User: The target is the small ribosomal subunit protein bS18B from Frankia alni, and the binder is a nanobody. Where do they meet?

Target sequence: MRKPKKKVCVFCKDKVEYIDFKDTSLLRKYISDRGKIRARRVSGNCSQHQRDVATAVKNSREMALLPYTASAR

Starting nanobody: QVQLVESGGGLVQAGGSLRLSCAASGSTSSINIMGWYRQAPGKQRELVAAILSPGNTNYADSVKGRFTISRDNAKNTVYLQMNSLKPGDTAVYYCNLDQPIGHRLIAYWGQGTQVTVSS

The predicted pose of the binder on its target:
């Protein structure tokens, strides 16, 4: 029997509403070494929380806590 | 309250292999993120590998193809199989667990285990 594989979004557990852009260790799990945000296929996030992660990464980059894309930094 | 205990570190020659283990105990959620970070002297802590959800993993580019993260959910234990080790892999390796409590993810860290790769 084939069913669509159900994604398990860790943020949906207990309705996590806030993803802290200062939590660089968490955000590092969702970006590549070059700073590109991993696709939902890799992250397992639902669409809403994927957008929340992307917002947190953008804010973190603007505050110089995470790199945009750097060969030297 | 969650406690993480790493094991499996040590000294190994370049090209060798090690397997790290990290057991989580205490009040763990049925849904959580586990991963491995490492920190070499004078450098910032960096992600090595994480299991973000069942079947969804992320690896640092520097370890892809050489390291494999896995977990045993029944034992609440995460593993890192490290093959083809290089001197540049020398670091303290930290186990990490993030789990939802209330409306936030809460992070837990182990005390670290040393991996030293000699040439």
């Amino acid at each position: 029997m084939r069913k669509p594989k159900k994604k398990v979004c860790v943020f949906c557990k207990d309705k996590v509403e806030y993803i802290d852009f200062k939590d660089t260790s968490l955000l590092r799990k969702y970006i590549s070494d070059r700073g590109k945000i991993r696709a939902r296929r890799v992250s397992g996030n639902c669409s809403q929380h994927q957008r929340d992660v992307a917002t947190a990464v953008k804010n973190s980059r603007e505050m110089a806590l995470l790199p945009y894309t750097a060969s030297a930094r | 309250q969650v406690q993480l205990v790493e094991s499996g570190g040590g000294l190994v020659q370049a090209g060798g292999s090690l397997r790290l283990s990290c057991a989580a105990s205490g009040s763990t959620s049925s849904i959580n993120i586990m991963g491995w970070y490492r920190q070499a002297p004078g450098k910032q802590r960096e992600l090595v590998a994480a299991i973000l959800s069942p079947g969804n993993t992320n690896y640092a580019d520097s370890v892809k193809g050489r390291f494999t993260i896995s977990r045993d959910n029944a034992k609440n234990t995460v593993y890192l199989q490290m093959n083809s080790l290089k001197p540049g892999d020398t670091a303290v390796y930290y186990c990490n667990l993030d789990q939802p409590i209330g409306h936030r993810l809460i992070a837990y860290w182990g005390q670290g285990t040393q991996v030293t790769v000699s040439s």

Model: The site spans helices bearing target V10, F11, S25, L26, K29 and S43, plus loop stretches such as K15 to Y18. All three of the nanobody's CDR loops and part of its framework touch it. Numbering is sequential along each chain, with no antibody scheme. Every structure and binding effect here is a prediction, not an experimental finding.

User: The first round changes the binder's N to H at position 32 and D to E at position 98. Is that neutral for binding?

Model: No, it is predicted to be beneficial, and this becomes the current lead. In CDR1, N32 only grazes target V10, whereas H32 rests against V10 and K13 and hydrogen bonds to K13. In CDR3, E98 keeps the salt bridge to target K29 and adds a hydrogen bond to S25 and contact with L26, though it nears the like-charged D23. Greater reach may help at either position.

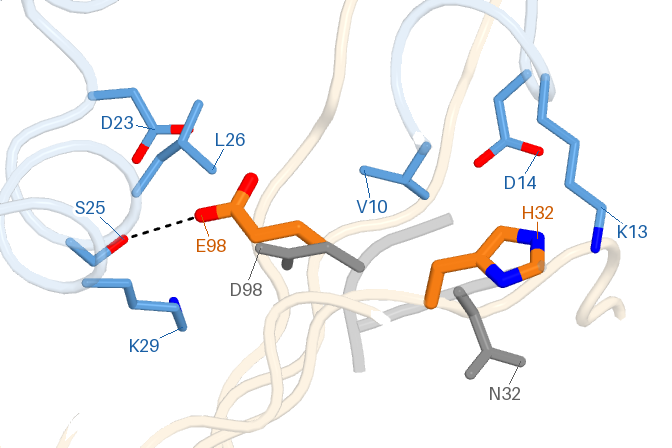
N to H at position 32 and D to E at position 98, with old side chains gray, new ones orange, and target residues including V10, K13 and K29 blue. These views use one predicted model apiece and draw its polar contacts as dashes; a bond that most other predictions lack is treated as absent in the text.

User: Can P to W at position 100 with H to Y at position 103 be regarded as beneficial?

Model: No, it is predicted to be very detrimental. In the lead's CDR3, P100 touches target D14, and H103 hydrogen bonds to the backbone of target K15, E17 and Y18. Larger rings may disturb that pairing, but the variant has no reliable pose, so its contacts are unknown.

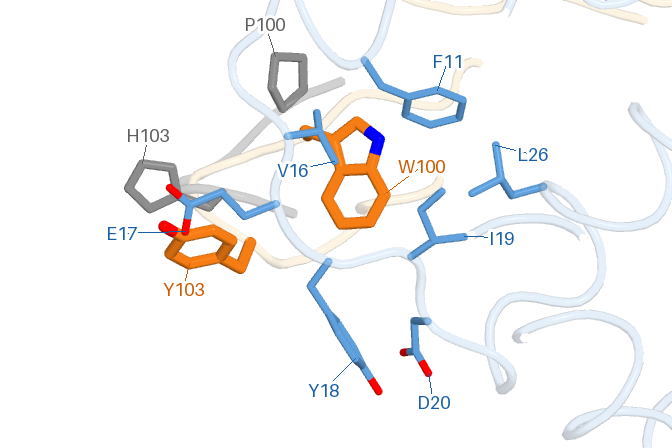
P to W at position 100 and H to Y at position 103, overlaid on the lead's pose near target V16, E17 and Y18.

User: Give a verdict on L to R at position 52 with N to Y at position 96: tighter, looser or the same?

Model: Much looser, in the prediction, with no dependable pose. L52 in CDR2 lies against target K29, Y30 and S43, while N96 in CDR3 hydrogen bonds to K29. Either a positive charge or a bulky ring could be unwelcome beside that lysine.

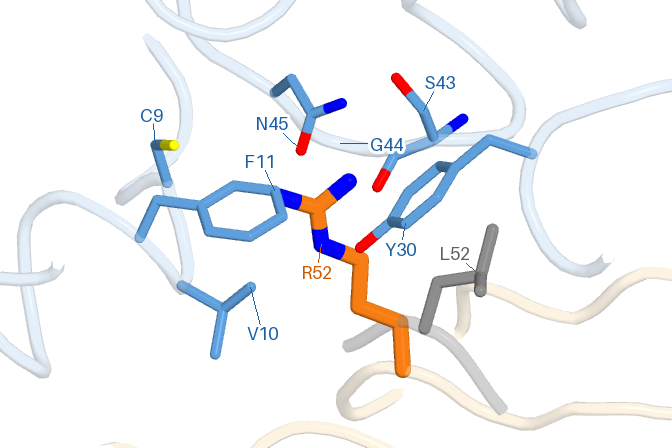
L to R at position 52, overlaid near target V10, Y30 and S43.

User: Is N to W at position 96 with R to I at position 104 a help, a hindrance or neither?

Model: A major predicted hindrance, leaving the placement uncertain. The mutations remove the amide that bonds to target K29 and the CDR3 arginine that forms a salt bridge with target D20. Either loss could matter.

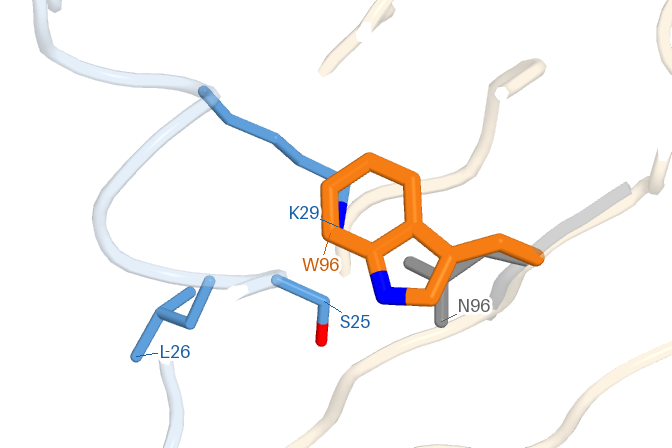
N to W at position 96, overlaid near target S25, L26 and K29.

User: Is E to L at position 98 with R to H at position 104 a neutral change?

Model: No, computed binding is far worse, and no clear pose emerges. Leucine cannot reproduce E98's polar bonds to target S25 and K29, and a mostly uncharged histidine is probably a poorer partner for target D20.

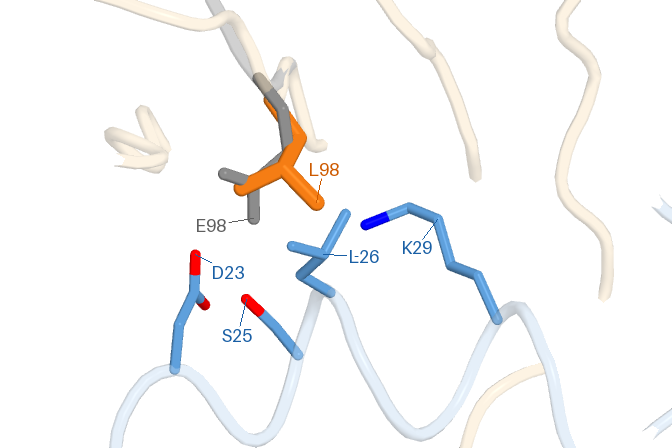
E to L at position 98, overlaid near target S25, L26 and K29.

User: Does binding benefit from S to W at position 30 with I to Q at position 33?

Model: No, it is expected to suffer badly. In CDR1, S30 only skims target K13 and D14, but I33 nestles against V10, L26 and K29. A polar amide may suit that greasy patch poorly, though without a trustworthy pose the tryptophan remains suspect too.

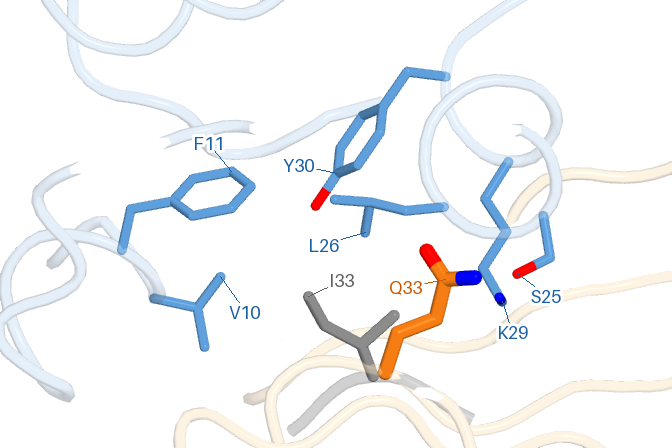
I to Q at position 33, overlaid near target V10, L26 and K29.

User: Tighter, looser or the same for H to N at position 32 with E to K at position 98?

Model: Far looser, as modelled, with the pose unresolved. The binder gives up the ring lying on target V10 and K13, and puts a positive charge where E98 pairs with target K29. Repulsion between the lysines is a plausible contributor.

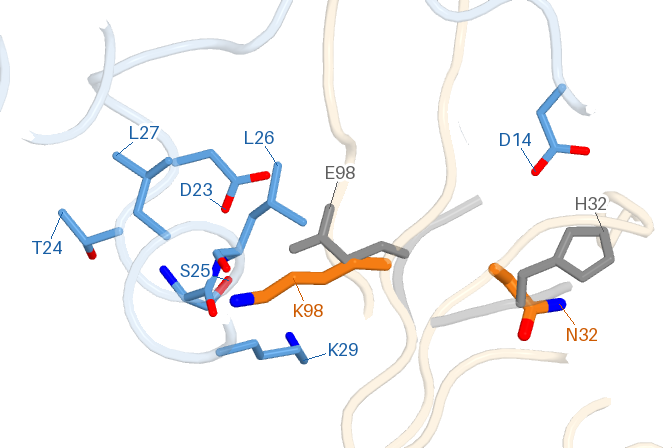
H to N at position 32 and E to K at position 98, overlaid near target D14, D23 and K29.

User: What is your verdict on H to N at position 32 with H to P at position 103: help, hindrance or neither?

Model: A severe hindrance is predicted, and the binder cannot be placed with confidence. H32's contacts with target V10 and K13 are again at stake. Proline also lacks a backbone NH, which could undo the pairing of binder position 103 with target E17 and Y18.

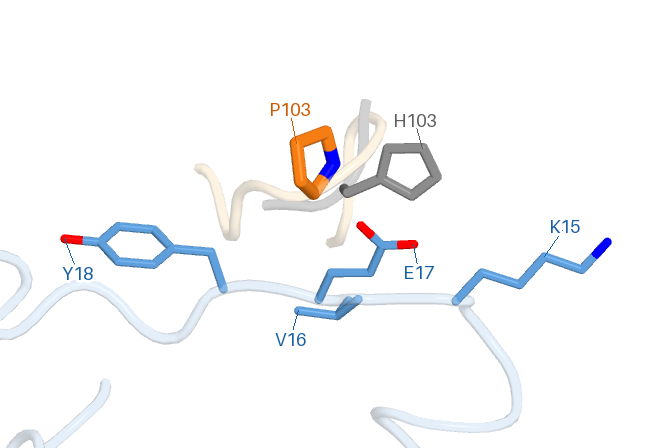
H to P at position 103, overlaid near target K15 to Y18.

User: Is binding indifferent to G to P at position 35 with A to P at position 50?

Model: No, the predicted harm is large, with no credible pose. G35 in CDR1 brushes target K29, and A50 in CDR2 sits against it. These positions normally lie in nanobody beta strands, which prolines may distort.

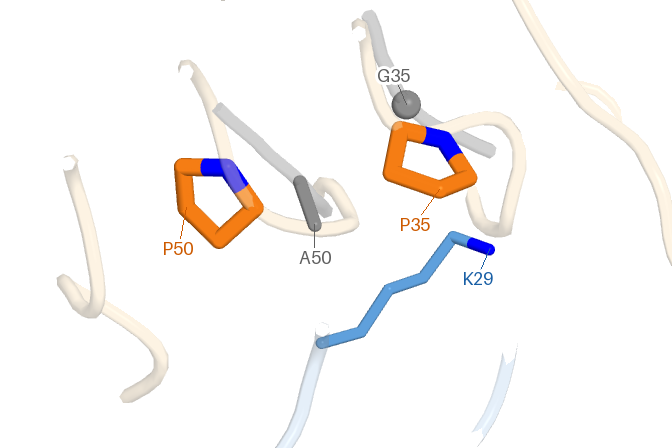
G to P at position 35 and A to P at position 50, overlaid near target K29.

User: Can H to Y at position 103 with R to I at position 104 count as beneficial?

Model: No, it is strongly detrimental in the prediction. In the lead, these neighbors hold one target loop, H103 along the backbone of K15, E17 and Y18, and R104 at D20. Changing both may release it, although the new contacts cannot be established.

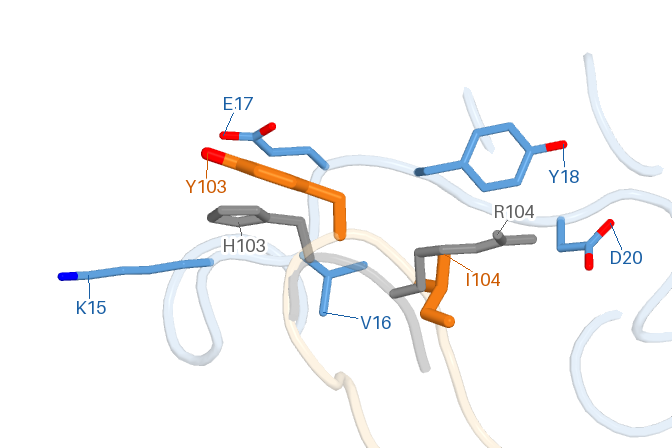
H to Y at position 103 and R to I at position 104, overlaid near target E17, Y18 and D20.

User: Give a verdict on E to P at position 98 with H to N at position 103: tighter, looser or unchanged?

Model: Much looser binding is expected, with no settled pose. Proline removes the acid that engages target S25 and K29 and may reshape CDR3. Asparagine might also miss H103's bond to the backbone of target K15.

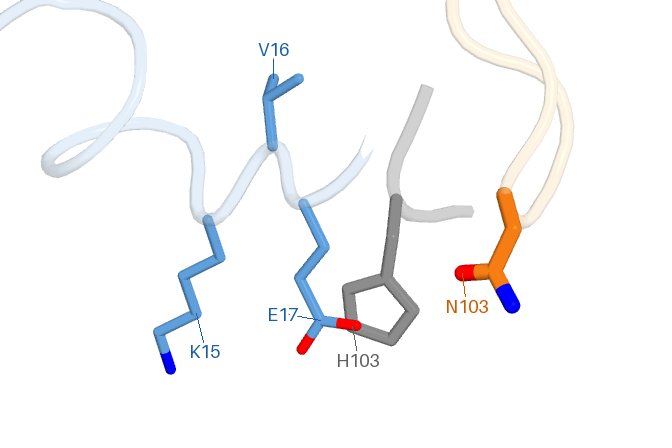
H to N at position 103, overlaid near target K15, V16 and E17.

User: Does I to L at position 33 with T to P at position 57 help, hinder or do neither?

Model: It greatly hinders predicted binding and leaves the pose in doubt. I33 touches target V10, L26 and K29, while T57 in CDR2 hardly reaches target V42. Leucine could fit differently, or proline could bend the backbone between binder N56 and N58, which both hydrogen bond to the target.

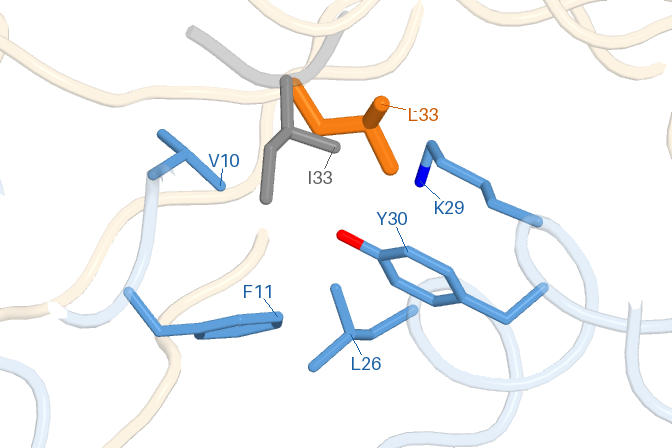
I to L at position 33, overlaid near target V10, L26 and K29.

User: Is I to L at position 33 with L to V at position 52 neutral?

Model: Yes, it is predicted to be about neutral, so the current lead stays. L33 keeps target V10 but loses L26 and K29, while V52 retains K29, Y30 and S43. Binder N56 loses its bonds to the backbone of target R41 and V42, and binder Y37 its packing against K29, at little apparent cost. Since L33 is tolerated here, proline looks the likelier problem in the previous round.

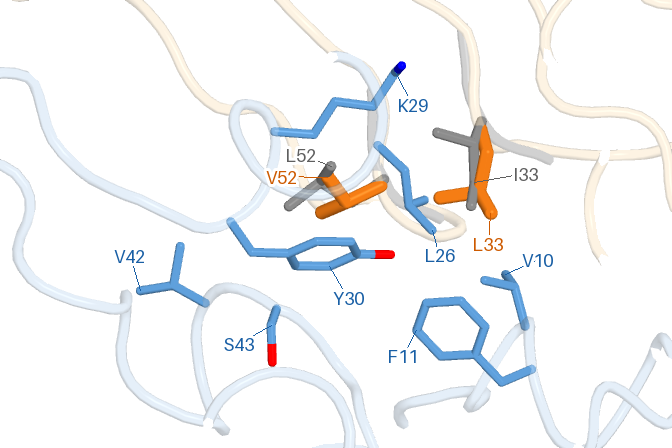
I to L at position 33 and L to V at position 52, with target V10, L26, K29 and Y30.

User: Can S to N at position 53 with Q to L at position 99 be considered beneficial?

Model: Yes, predicted binding improves, and both mutations enter the current lead. S53 in CDR2 scarcely meets target S43 and G44. N53 hydrogen bonds to target N45 and the backbone of V10 and S43, and lies against V10 and G44. Binder L47 also gains contact with target R28. Position 99 makes no consistent contact before or after, so the new amide is the likelier contributor, though it is not tested alone.

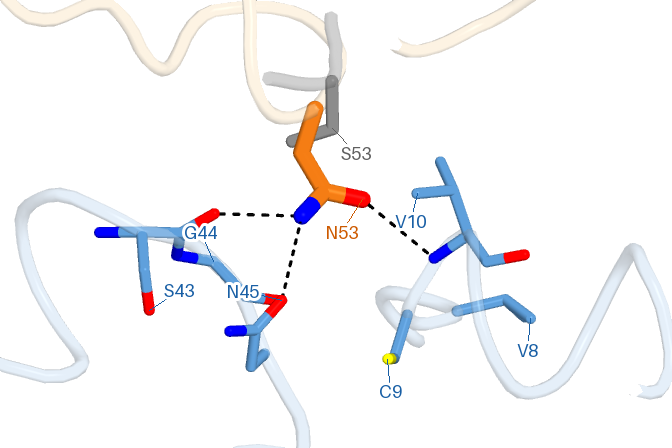
S to N at position 53, with target V10, S43, G44 and N45.

User: Is binding tighter, looser or the same with A to L at position 50 and N to R at position 53?

Model: Far looser, by prediction, with no convincing pose. Leucine may crowd target K29 where the small A50 fits, and arginine may be too long for N53's bonds to target V10, S43 and N45.

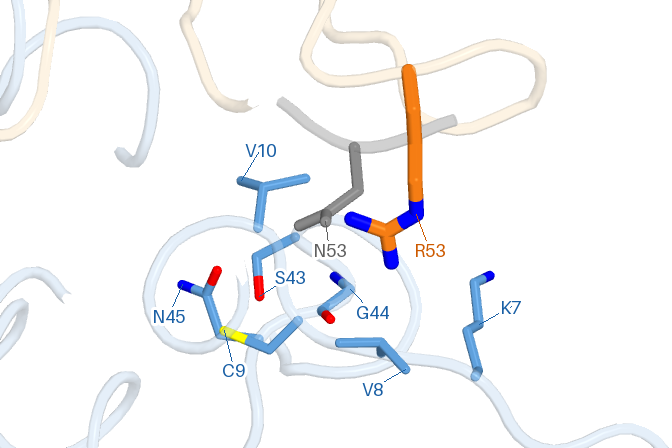
N to R at position 53, overlaid near target V10, S43 and N45.

User: Help, hindrance or neither for P to E at position 54 with N to Q at position 96?

Model: A predicted help, making this the current lead. Q96 keeps the hydrogen bond to target K29 and, being one carbon longer, also touches and bonds to S25. In CDR2, P54 grazes target V10 and E54 merely grazes K7. Binder N53 gains a bond to the backbone of target V8, giving up those to V10 and S43 and its contact with G44. The longer amide is an appealing explanation, but the two effects are not separated.

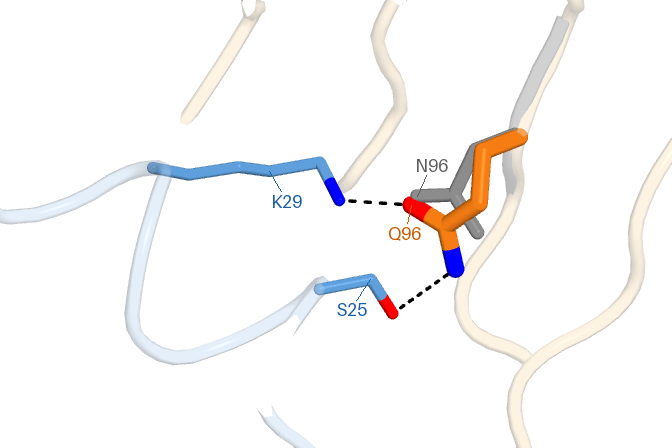
N to Q at position 96, with target S25 and K29.

User: Is N to R at position 53 with N to H at position 58 neutral for binding?

Model: No, it is computed to be highly detrimental, and the pose is uncertain. N53 bonds to the backbone of target V8, while N58 in CDR2 bonds to target R38 and the backbone of K29 and I31. Larger side chains may not match the geometry of these compact amides.

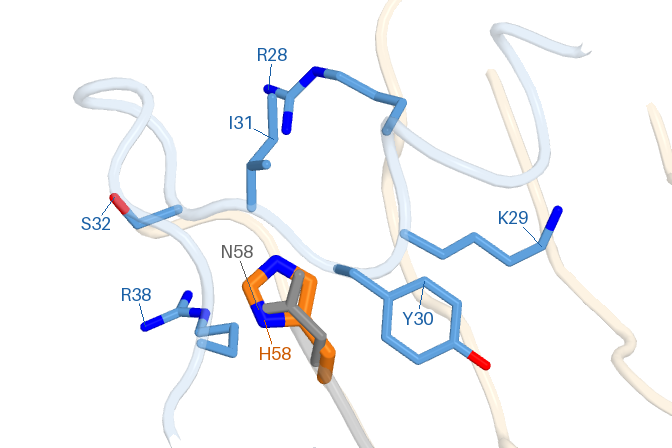
N to H at position 58, overlaid near target K29, I31 and R38.

User: Is Q to H at position 96 with R to I at position 104 good for engaging the target?

Model: No, predicted binding falls sharply, without a reliable pose. In this lead, Q96 links target S25 and K29, and R104 leans on target Y18. Histidine, like tyrosine and tryptophan, may fit position 96 poorly, but each comes with a second mutation, and every variant replacing R104 also fares badly.

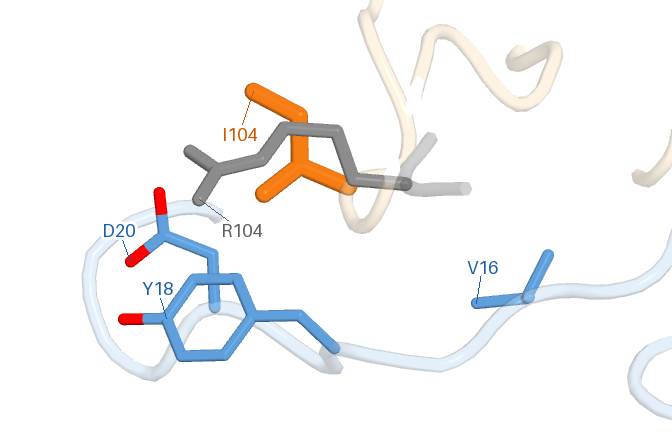
R to I at position 104, overlaid near target V16, Y18 and D20.

User: Give a verdict on E to P at position 54 with E to D at position 98: tighter, looser or the same?

Model: Looser, as modelled, so the current lead stands. D98 still touches target L26 and forms a salt bridge with K29, which E98 lacks in this lead. However, binder positions 96 and 98 both lose hydrogen bonds to target S25, and binder Y37 loses its bond to K29. P54 brushes target V10 instead of K7, and binder N53 returns from target V8 to V10, S43 and G44. The hydrogen bond network may be worth more than the salt bridge, though either mutation could be responsible.

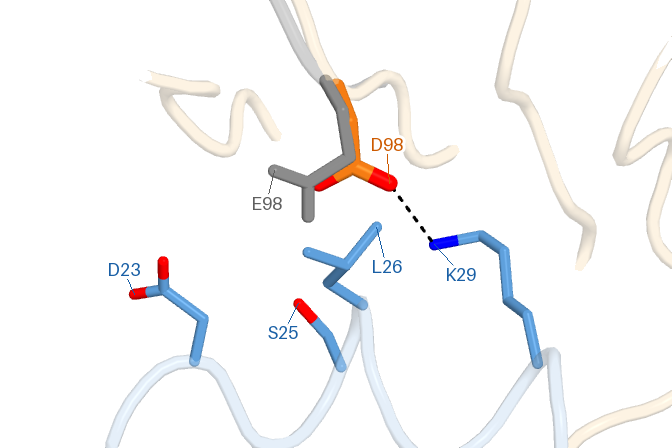
E to D at position 98, with target D23, S25, L26 and K29.

User: Which design is best overall?

Model: The lead from round sixteen, which has a confidently modelled interface and is predicted to bind far better than the start. Its new residues are H32, N53, E54, Q96, E98 and L99.

Final sequence: QVQLVESGGGLVQAGGSLRLSCAASGSTSSIHIMGWYRQAPGKQRELVAAILNEGNTNYADSVKGRFTISRDNAKNTVYLQMNSLKPGDTAVYYCQLELPIGHRLIAYWGQGTQVTVSS

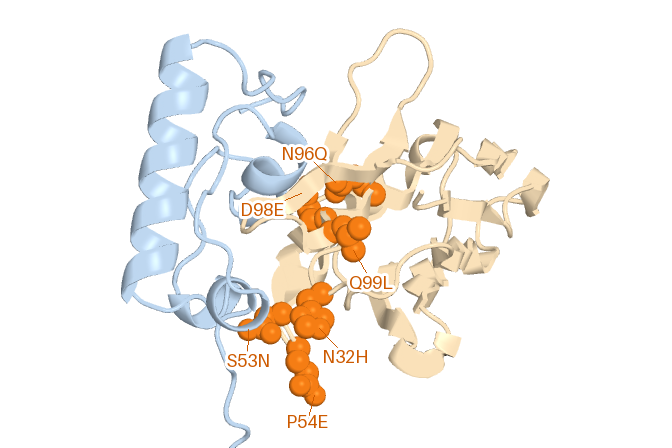
The whole final complex, with the target pale blue, the binder pale orange and side chains that differ from the start as orange spheres.

User: What does this target want from a binder?

Model: The predictions favor polar partners around target S25 and K29: framework Y37, an amide at binder position 96 and an acid at 98, with Q and E in the best design. They favor aliphatic side chains at binder positions 33, 52 and 105 to cover target V10, F11, L26 and Y30, with some latitude at 33 and 52. Binder H32 adds a polar ring against target V10 and K13, while binder N53, N56, N58 and H103 hydrogen bond to the target's backbone.

Because the mutations come in pairs, what to avoid is an inference. The predictions disfavor designs with rings at binder position 96, no acid at 98, arginine at 52 or 53, a larger residue at 50, replacements for H103 or R104, or prolines at 35, 50, 57, 98 or 103. They favor modest extensions that add hydrogen bonds while preserving the hydrophobic contacts.